# Fitting a nanobody to ribosome-binding factor A

Start with one aspartate, the lone loop residue in a site otherwise built from helices and strands. It belongs to our target, bacterial ribosome-binding factor A.

Target: MNFEVIDAMARQRRVYKIAEQIRSTIATRLLRLSDPRINMITVTSVHLSGDLRLAKIYWTATDGKKRIDEIEDGLASATGVLKRAIGSELKMKFVPELRFYYDDTLDLQEETVKLLKKVGVLKE

Starting nanobody: DVQLQASGGGSVQAGGSLRLSCVASQNVFSDASPGWYRQVPGSQRERVALIIRGTTDYAGSVEGRFTISRDNAKNSIYLQMNNLKPEDSAVYYCRAPDYKPYWGQGTQVTVSS

Predicted starting complex, target first:
């Protein structure tokens, strides 16, 4: 690998490390909020842009598809607290914009497993 | 700011079909959970359909009759409404989840018996 490829890999590793720190910070802070709409959601991943300006935060919850509107409203109201936690804990002067997206991966997996059981590929 | 433009409403007899369109001024529907909502005067706005990355969700009253779809190249979502009933009459709104206030202008759907 040449120096240009090595430098790109190092920048990408830094972005991934910061994204995981953001995920952990948000997950921990959500548990401490009293808002029942959002204090029991699970943050499944964080995708941070290469310029560190945008963090896409994926989440799931029990019956999350039915509760997306309520949970998004709760997350919007908590964005300031979450950004302050990120800035404080990660020592970031310029905290990225936060955008929250429902993660339907488990819902899709559950539908696939149900189909496979119906045709006899998997045992119940 | 994001502008959402909903269109495709109109008057139709029961059993008929309409296709609603919502065009955004920028890419706000990729990776998001955009949806269609409707409101009858005097009632709260109701979610009708939602599209997520790999799945969709529908209100029970429209399941099997309505289909939401997304075209990311056109910054658009759609609602195909088949076998319309008088109780489907409402103003229909589209929503992008990341923006406040993130409602398109509504489009009126009126279904006659």
């Amino acid at each position: 690998m040449n120096f240009e490829v090595i430098d790109a890999m190092a920048r990408q590793r830094r972005v991934y490390k910061i994204a995981e720190q953001i995920r952990s910070t948000i997950a921990t802070r959500l548990l401490r909020l009293s808002d029942p709409r959002i204090n029991m959601i699970t943050v499944t991943s964080v995708h941070l842009s290469g310029d560190l300006r945008l963090a896409k935060i994926y989440w799931t919850a029990t019956d999350g598809k039915k509760r997306i509107d309520e949970i998004e409203d709760g997350l919007a109201s908590a964005t300031g607290v979450l950004k302050r936690a990120i800035g404080s804990e990660l020592k970031m002067k310029f905290v990225p914009e936060l955008r929250f997206y429902y993660d339907d991966t488990l819902d899709l997996q559950e539908e696939t497993v149900k189909l496979l059981k119906k045709v006899g590929v998997l045992k119940e | 700011d994001v502008q959402l433009q909903a269109s495709g409403g109109g008057s139709v007899q029961a059993g008929g079909s309409l296709r609603l369109s919502c065009v955004a001024s920028q890419n706000v529907f990729s990776d998001a959970s955009p949806g269609w909502y409707r409101q009858v005067p005097g009632s709260q706005r109701e979610r009708v359909a939602l599209i997520i990355r790999g799945t969709t969700d529908y209100a029970g009253s429209v399941e099997g009759r309505f289909t939401i779809s997304r075209d990311n190249a056109k910054n658009s979502i759609y609602l195909q409404m088949n076998n319309l009933k008088p109780e489907d009459s409402a103003v229909y709104y589209c929503r992008a989840p990341d923006y406040k206030p993130y409602w398109g202008q509504g489009t009126q759907v009126t279904v006659s018996s």

Numbering is sequential along each chain, without an antibody scheme. That aspartate is Asp104, and the nanobody's CDR2 loop lies against it. Every structure and outcome here is a computational estimate, and nothing has been measured. Mutations are always in the binder, and each mutant is compared with the template, the best design so far.

## 1. Tyr58Asp

Binder Tyr58, in CDR2, has no steady target contact. If you make Tyr58Asp, predicted binding drops sharply, and we keep the template. No reliable pose emerges, so contacts cannot explain this; perhaps the ring supports the nanobody's own structure.

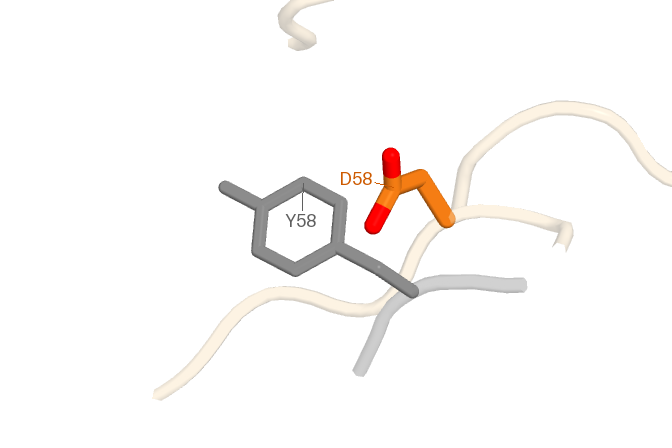
Tyr58Asp has no target residue near enough to draw; close-ups show old side chains gray, new ones orange and target residues blue. These views use one predicted model apiece and draw its polar contacts as dashes; the text goes by what most predictions agree on, which may be fewer bonds.

## 2. Gly54Tyr/Pro101Leu

Gly54, in CDR2, makes a backbone hydrogen bond to target Asp104, while Pro101, in CDR3, has no steady partner. The predicted outcome is a gain of affinity, and both mutations enter the template.

Tyr54 keeps the bond and lies against target Asp104, Thr105 and Leu108; Leu101 only grazes target Asp73. The ring's added coverage plausibly helps, though this mutant cannot divide the credit.

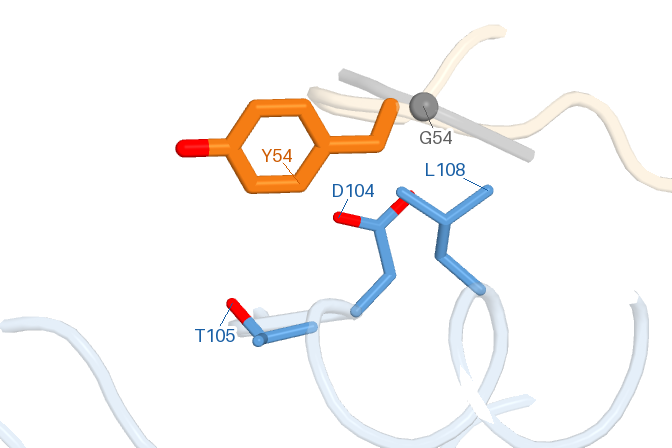
Gly54Tyr beside target Asp104, Thr105 and Leu108.

## 3. Ile52Phe

Ile52, in CDR2, rests against target Lys65, Tyr102 and Asp104. In our screen, Ile52Phe is predicted to strengthen binding, so we carry it forward. Phenylalanine keeps those neighbors and reaches target Ile68, probably filling this partly nonpolar patch more snugly.

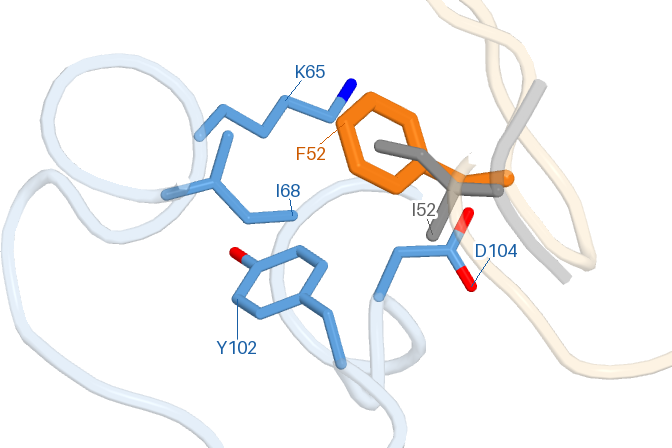
Ile52Phe among target Lys65, Ile68, Tyr102 and Asp104.

## 4. Phe52Tyr

Now add a hydroxyl to that ring, with its four neighbors. Predicted binding goes down, and Phe52 stays. The neighbors are unchanged, but binder Tyr37 and Arg95 lose their hold on target Asp69. Accommodating the hydroxyl may shift the whole nanobody.

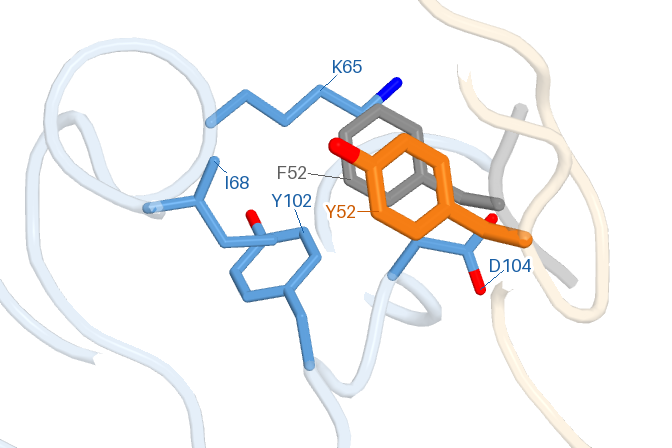
Phe52Tyr with target Lys65, Ile68, Tyr102 and Asp104.

## 5. Thr55Ser/Tyr99Phe

Thr55, in CDR2, hydrogen-bonds to target Lys65 and Asp104 and nestles against Asp104, Asp107, Leu108 and Glu111. Tyr99, in CDR3, touches and hydrogen-bonds to target Arg99. The prediction is a loss of affinity, so neither mutation is kept.

Serine retains the hydrogen bonds but loses the packing; phenylalanine retains the packing but loses the hydrogen bond. Either loss could be responsible.

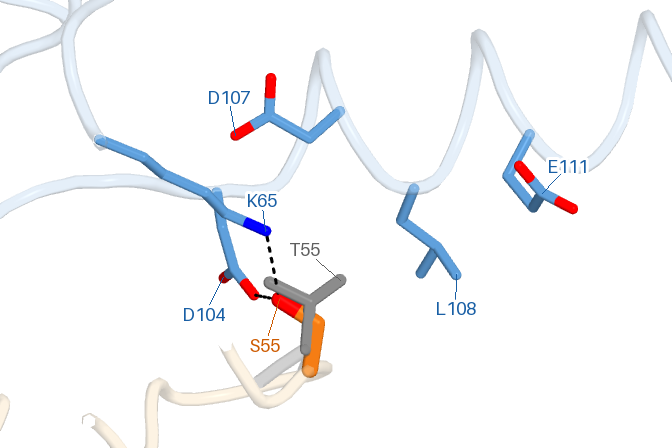
Thr55Ser near target Lys65, Asp104, Asp107, Leu108 and Glu111.

## 6. Asp31Val/Leu50Asp

Asp31, in CDR1, forms a salt bridge with target Lys56 and touches Tyr101. Leu50, in CDR2, brushes target Lys65 and Ile68. This pair is predicted to weaken binding greatly, and we drop it. No dependable pose remains. Breaking the bridge or placing a charge beside Ile68 could each do harm.

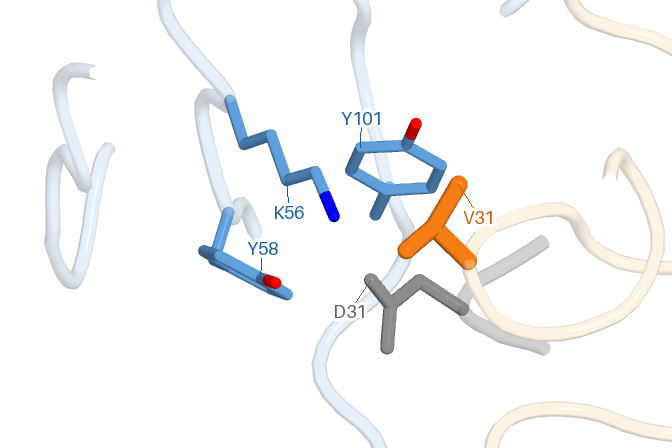
Asp31Val, laid onto the template's pose, with target Lys56, Tyr58 and Tyr101.

## 7. Ser33Thr

Ser33, in CDR1, just skims target Ile68, Glu72 and Tyr102. With threonine here, predicted binding stays put, and so does the template. The new side chain leans on Ile68, apparently too small an addition to matter.

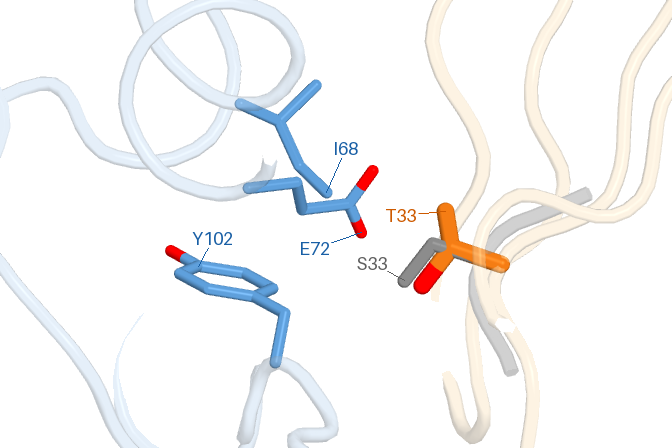
Ser33Thr near target Ile68, Glu72 and Tyr102.

## 8. Tyr54Phe

Back to Tyr54, lying across target Asp104, Thr105 and Leu108. For Tyr54Phe, we predict essentially no change in affinity, and tyrosine stays. Phenylalanine makes the same contacts, which suggests the hydroxyl is dispensable.

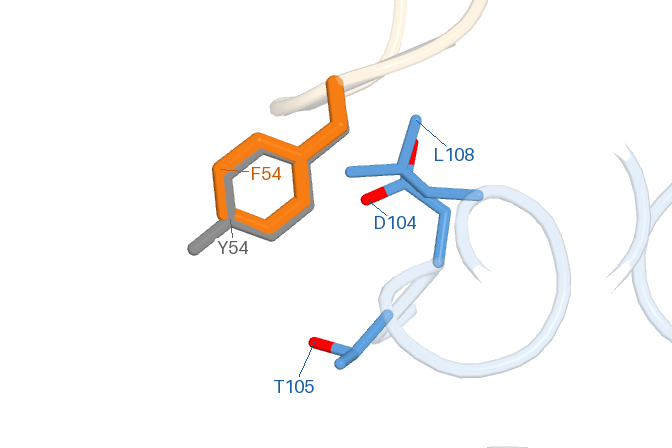
Tyr54Phe against target Asp104, Thr105 and Leu108.

## 9. Tyr54Asn/Thr56Ile

Here we replace that ring along with Thr56, a CDR2 residue whose backbone hydrogen-bonds to target Lys65. The screen predicts weaker binding, and the template stands.

Asn54 gains a hydrogen bond to target Asp104 but leaves Thr105, and Ile56 has no steady contact. Binder Arg47 also loses its salt bridge to target Asp69. The new bond seems insufficient to offset these losses.

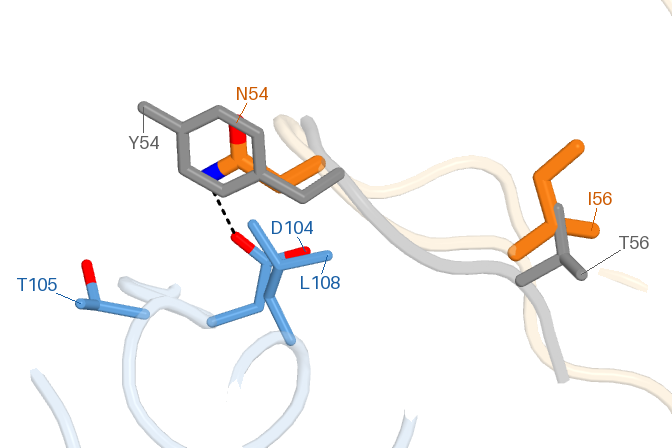
Tyr54Asn/Thr56Ile with target Asp104, Thr105 and Leu108.

## 10. Ser33Ala/Tyr54Gly

Suppose we trim both Ser33, lightly touching target Ile68, Glu72 and Tyr102, and Tyr54, over the surface around Asp104. Predicted binding falls, and we keep neither mutation.

Ala33 only grazes Ile68, and Gly54 retains just its backbone bond. This fits a useful ring at 54, although the alanine may share the blame.

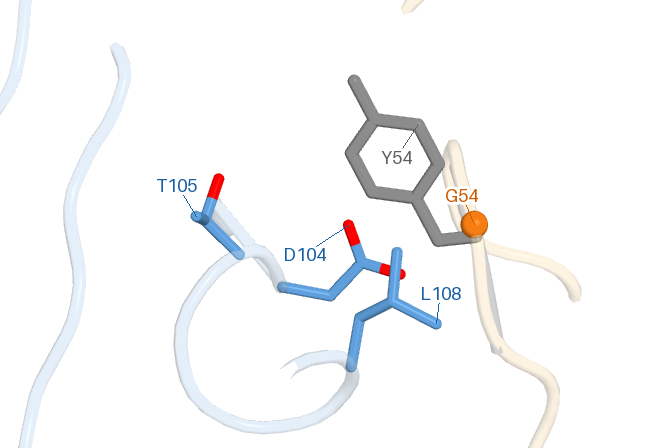
Tyr54Gly beside target Asp104, Thr105 and Leu108.

## 11. Phe52Leu

Return to Phe52, among target Lys65, Ile68, Tyr102 and Asp104. With leucine, the expected affinity is about the same, so phenylalanine remains. Leucine reaches all four, suggesting that a well-fitting nonpolar shape matters more here than aromaticity.

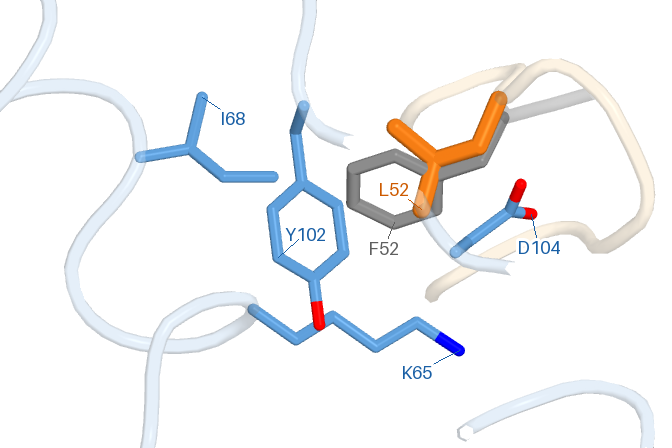
Phe52Leu among target Lys65, Ile68, Tyr102 and Asp104.

## 12. Asp57Glu

Asp57, in CDR2, sits against target Lys65. Asp57Glu is predicted to leave binding unchanged and is not adopted. The longer side chain does form a salt bridge with Lys65, but such pairs may barely repay the cost of shedding water.

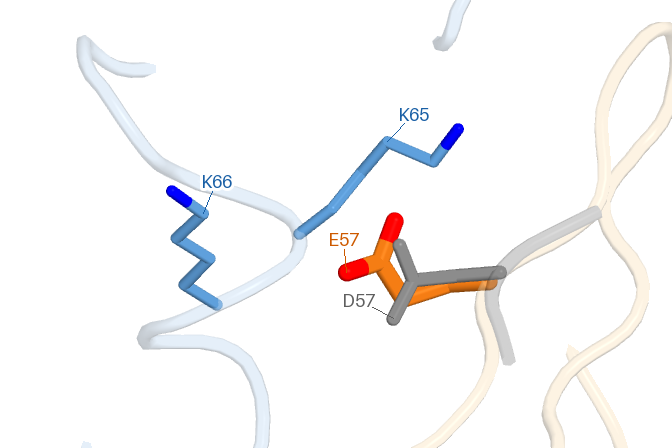
Asp57Glu near target Lys65 and Lys66.

## 13. Phe52Arg

Next, put arginine where Phe52 meets target Lys65, Ile68, Tyr102 and Asp104. Predicted binding plunges, and Phe52 stays. The mutant finds no convincing pose. Although Asp104 is near, a positive charge is probably unwelcome beside Lys65 and nonpolar Ile68.

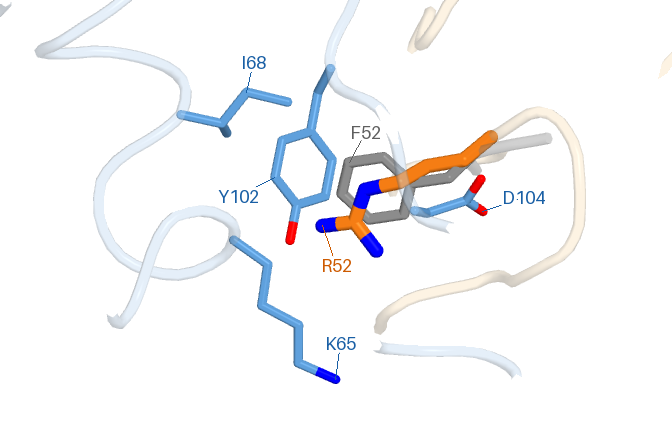
Phe52Arg with target Lys65, Ile68, Tyr102 and Asp104.

## 14. Ala32Gly

Ala32, in CDR1, rests on target Tyr101. For Ala32Gly, the prediction is higher affinity, and this mutant becomes the template.

Glycine hardly touches target Tyr101 and Tyr102, but look at its neighbors. Binder Asp31 trades its bridge to target Lys56 for contact with Tyr58, while binder Ser33 meets target Ile68 and hydrogen-bonds to Glu72. Losing the methyl probably lets the loop settle differently.

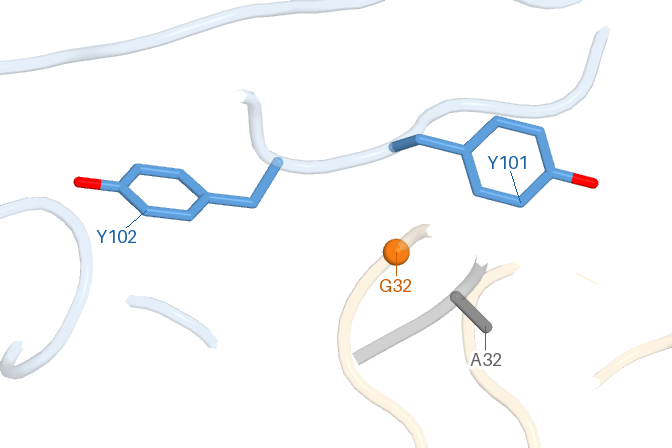
Ala32Gly beside target Tyr101 and Tyr102.

## 15. Arg53Lys/Asp98Tyr

Arg53, in CDR2, hydrogen-bonds to target Tyr58. Asp98, in CDR3, touches target Arg99 and Phe100 and hydrogen-bonds to the latter's backbone. The screen predicts stronger binding, and both mutations go forward.

Lys53 merely brushes target Asp104, whereas Tyr98 lies against target Arg99 and hydrogen-bonds to it. Binder Pro97 also gains contact with target Glu72. Tyrosine often pairs well with arginine, but neither mutation is tested alone.

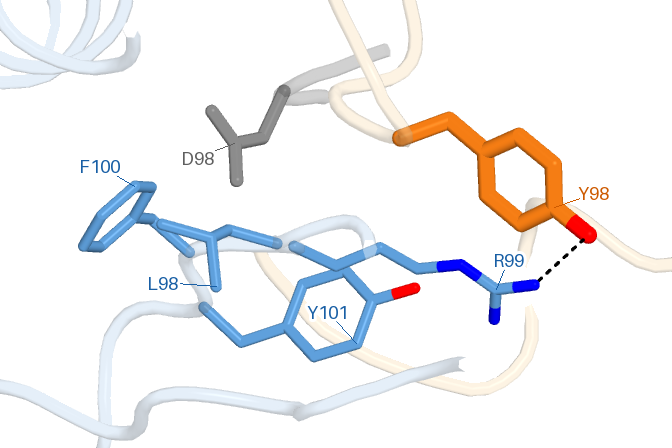
Asp98Tyr along target Leu98, Arg99, Phe100 and Tyr101.

## 16. Asp31Glu

Asp31 now hydrogen-bonds to target Tyr58 and touches both it and Tyr101. Lengthen it to glutamate, and predicted binding holds level; we keep aspartate. Glutamate preserves those contacts and restores the bridge to target Lys56, which seems to add little.

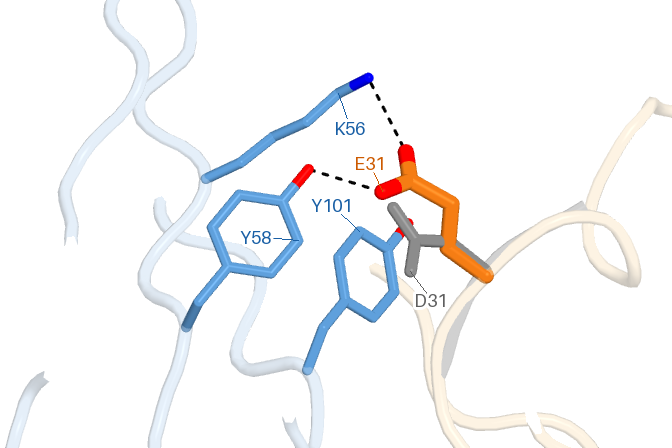
Asp31Glu with target Lys56, Tyr58 and Tyr101.

## 17. Leu50Met

Leu50 now sits against target Ile68. For Leu50Met, the predicted outcome is lower affinity, so leucine stays.

Methionine still touches Ile68, and salt bridges appear to target Lys56 and Lys65. But binder Asp31 leaves target Tyr58, and binder Ser33 loses its bond to target Glu72. The longer side chain may unsettle CDR1.

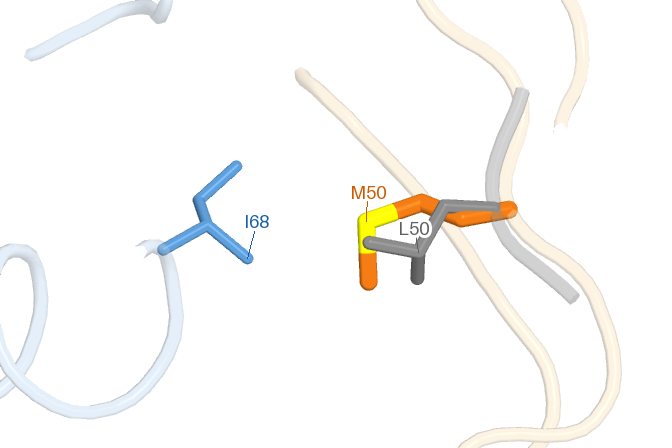
Leu50Met against target Ile68.

## What this target wants

The best design carries Ala32Gly/Ile52Phe/Arg53Lys/Gly54Tyr/Asp98Tyr/Pro101Leu. It has a confidently modelled interface and is predicted to bind far better than the starting nanobody.

Final sequence: DVQLQASGGGSVQAGGSLRLSCVASQNVFSDGSPGWYRQVPGSQRERVALIFKYTTDYAGSVEGRFTISRDNAKNSIYLQMNNLKPEDSAVYYCRAPYYKLYWGQGTQVTVSS

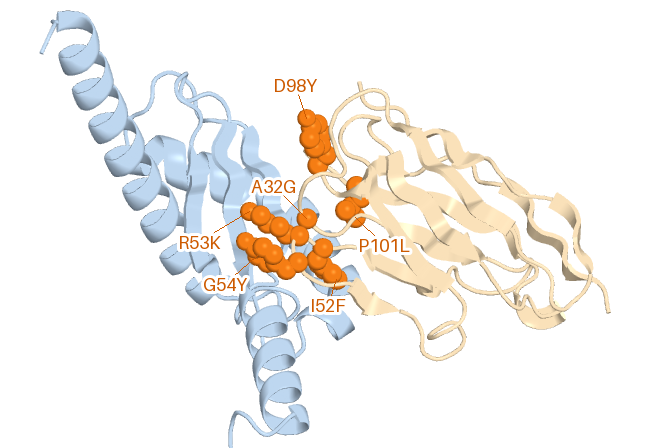
The final complex, with the target pale blue, the binder pale orange and side chains that differ from the start as orange spheres.

The predictions favor a close-fitting CDR2. That means phenylalanine or leucine at 52, between target Lys65, Ile68 and Tyr102, and leucine at 50, against Ile68. With evidence partly from paired mutations, they also favor an aromatic ring at 54 and threonine at 55, covering target Asp104 and Leu108.

In CDR1, they favor glycine at 32, with either acid at 31 facing target Tyr58. In CDR3, the best model sets tyrosines 98 and 99 against target Arg99, though their separate contributions are unresolved. Binder Tyr37, Arg47 and Arg95, never mutated, supply polar partners for the target's acidic Asp69 and Glu72.

The predictions argue against arginine or tyrosine at 52, methionine at 50, and aspartate at binder position 58, even though the tyrosine there has no steady target contact. Added salt bridges to target Lys56 or Lys65 bring no predicted gain, so look first to shape and nonpolar fit.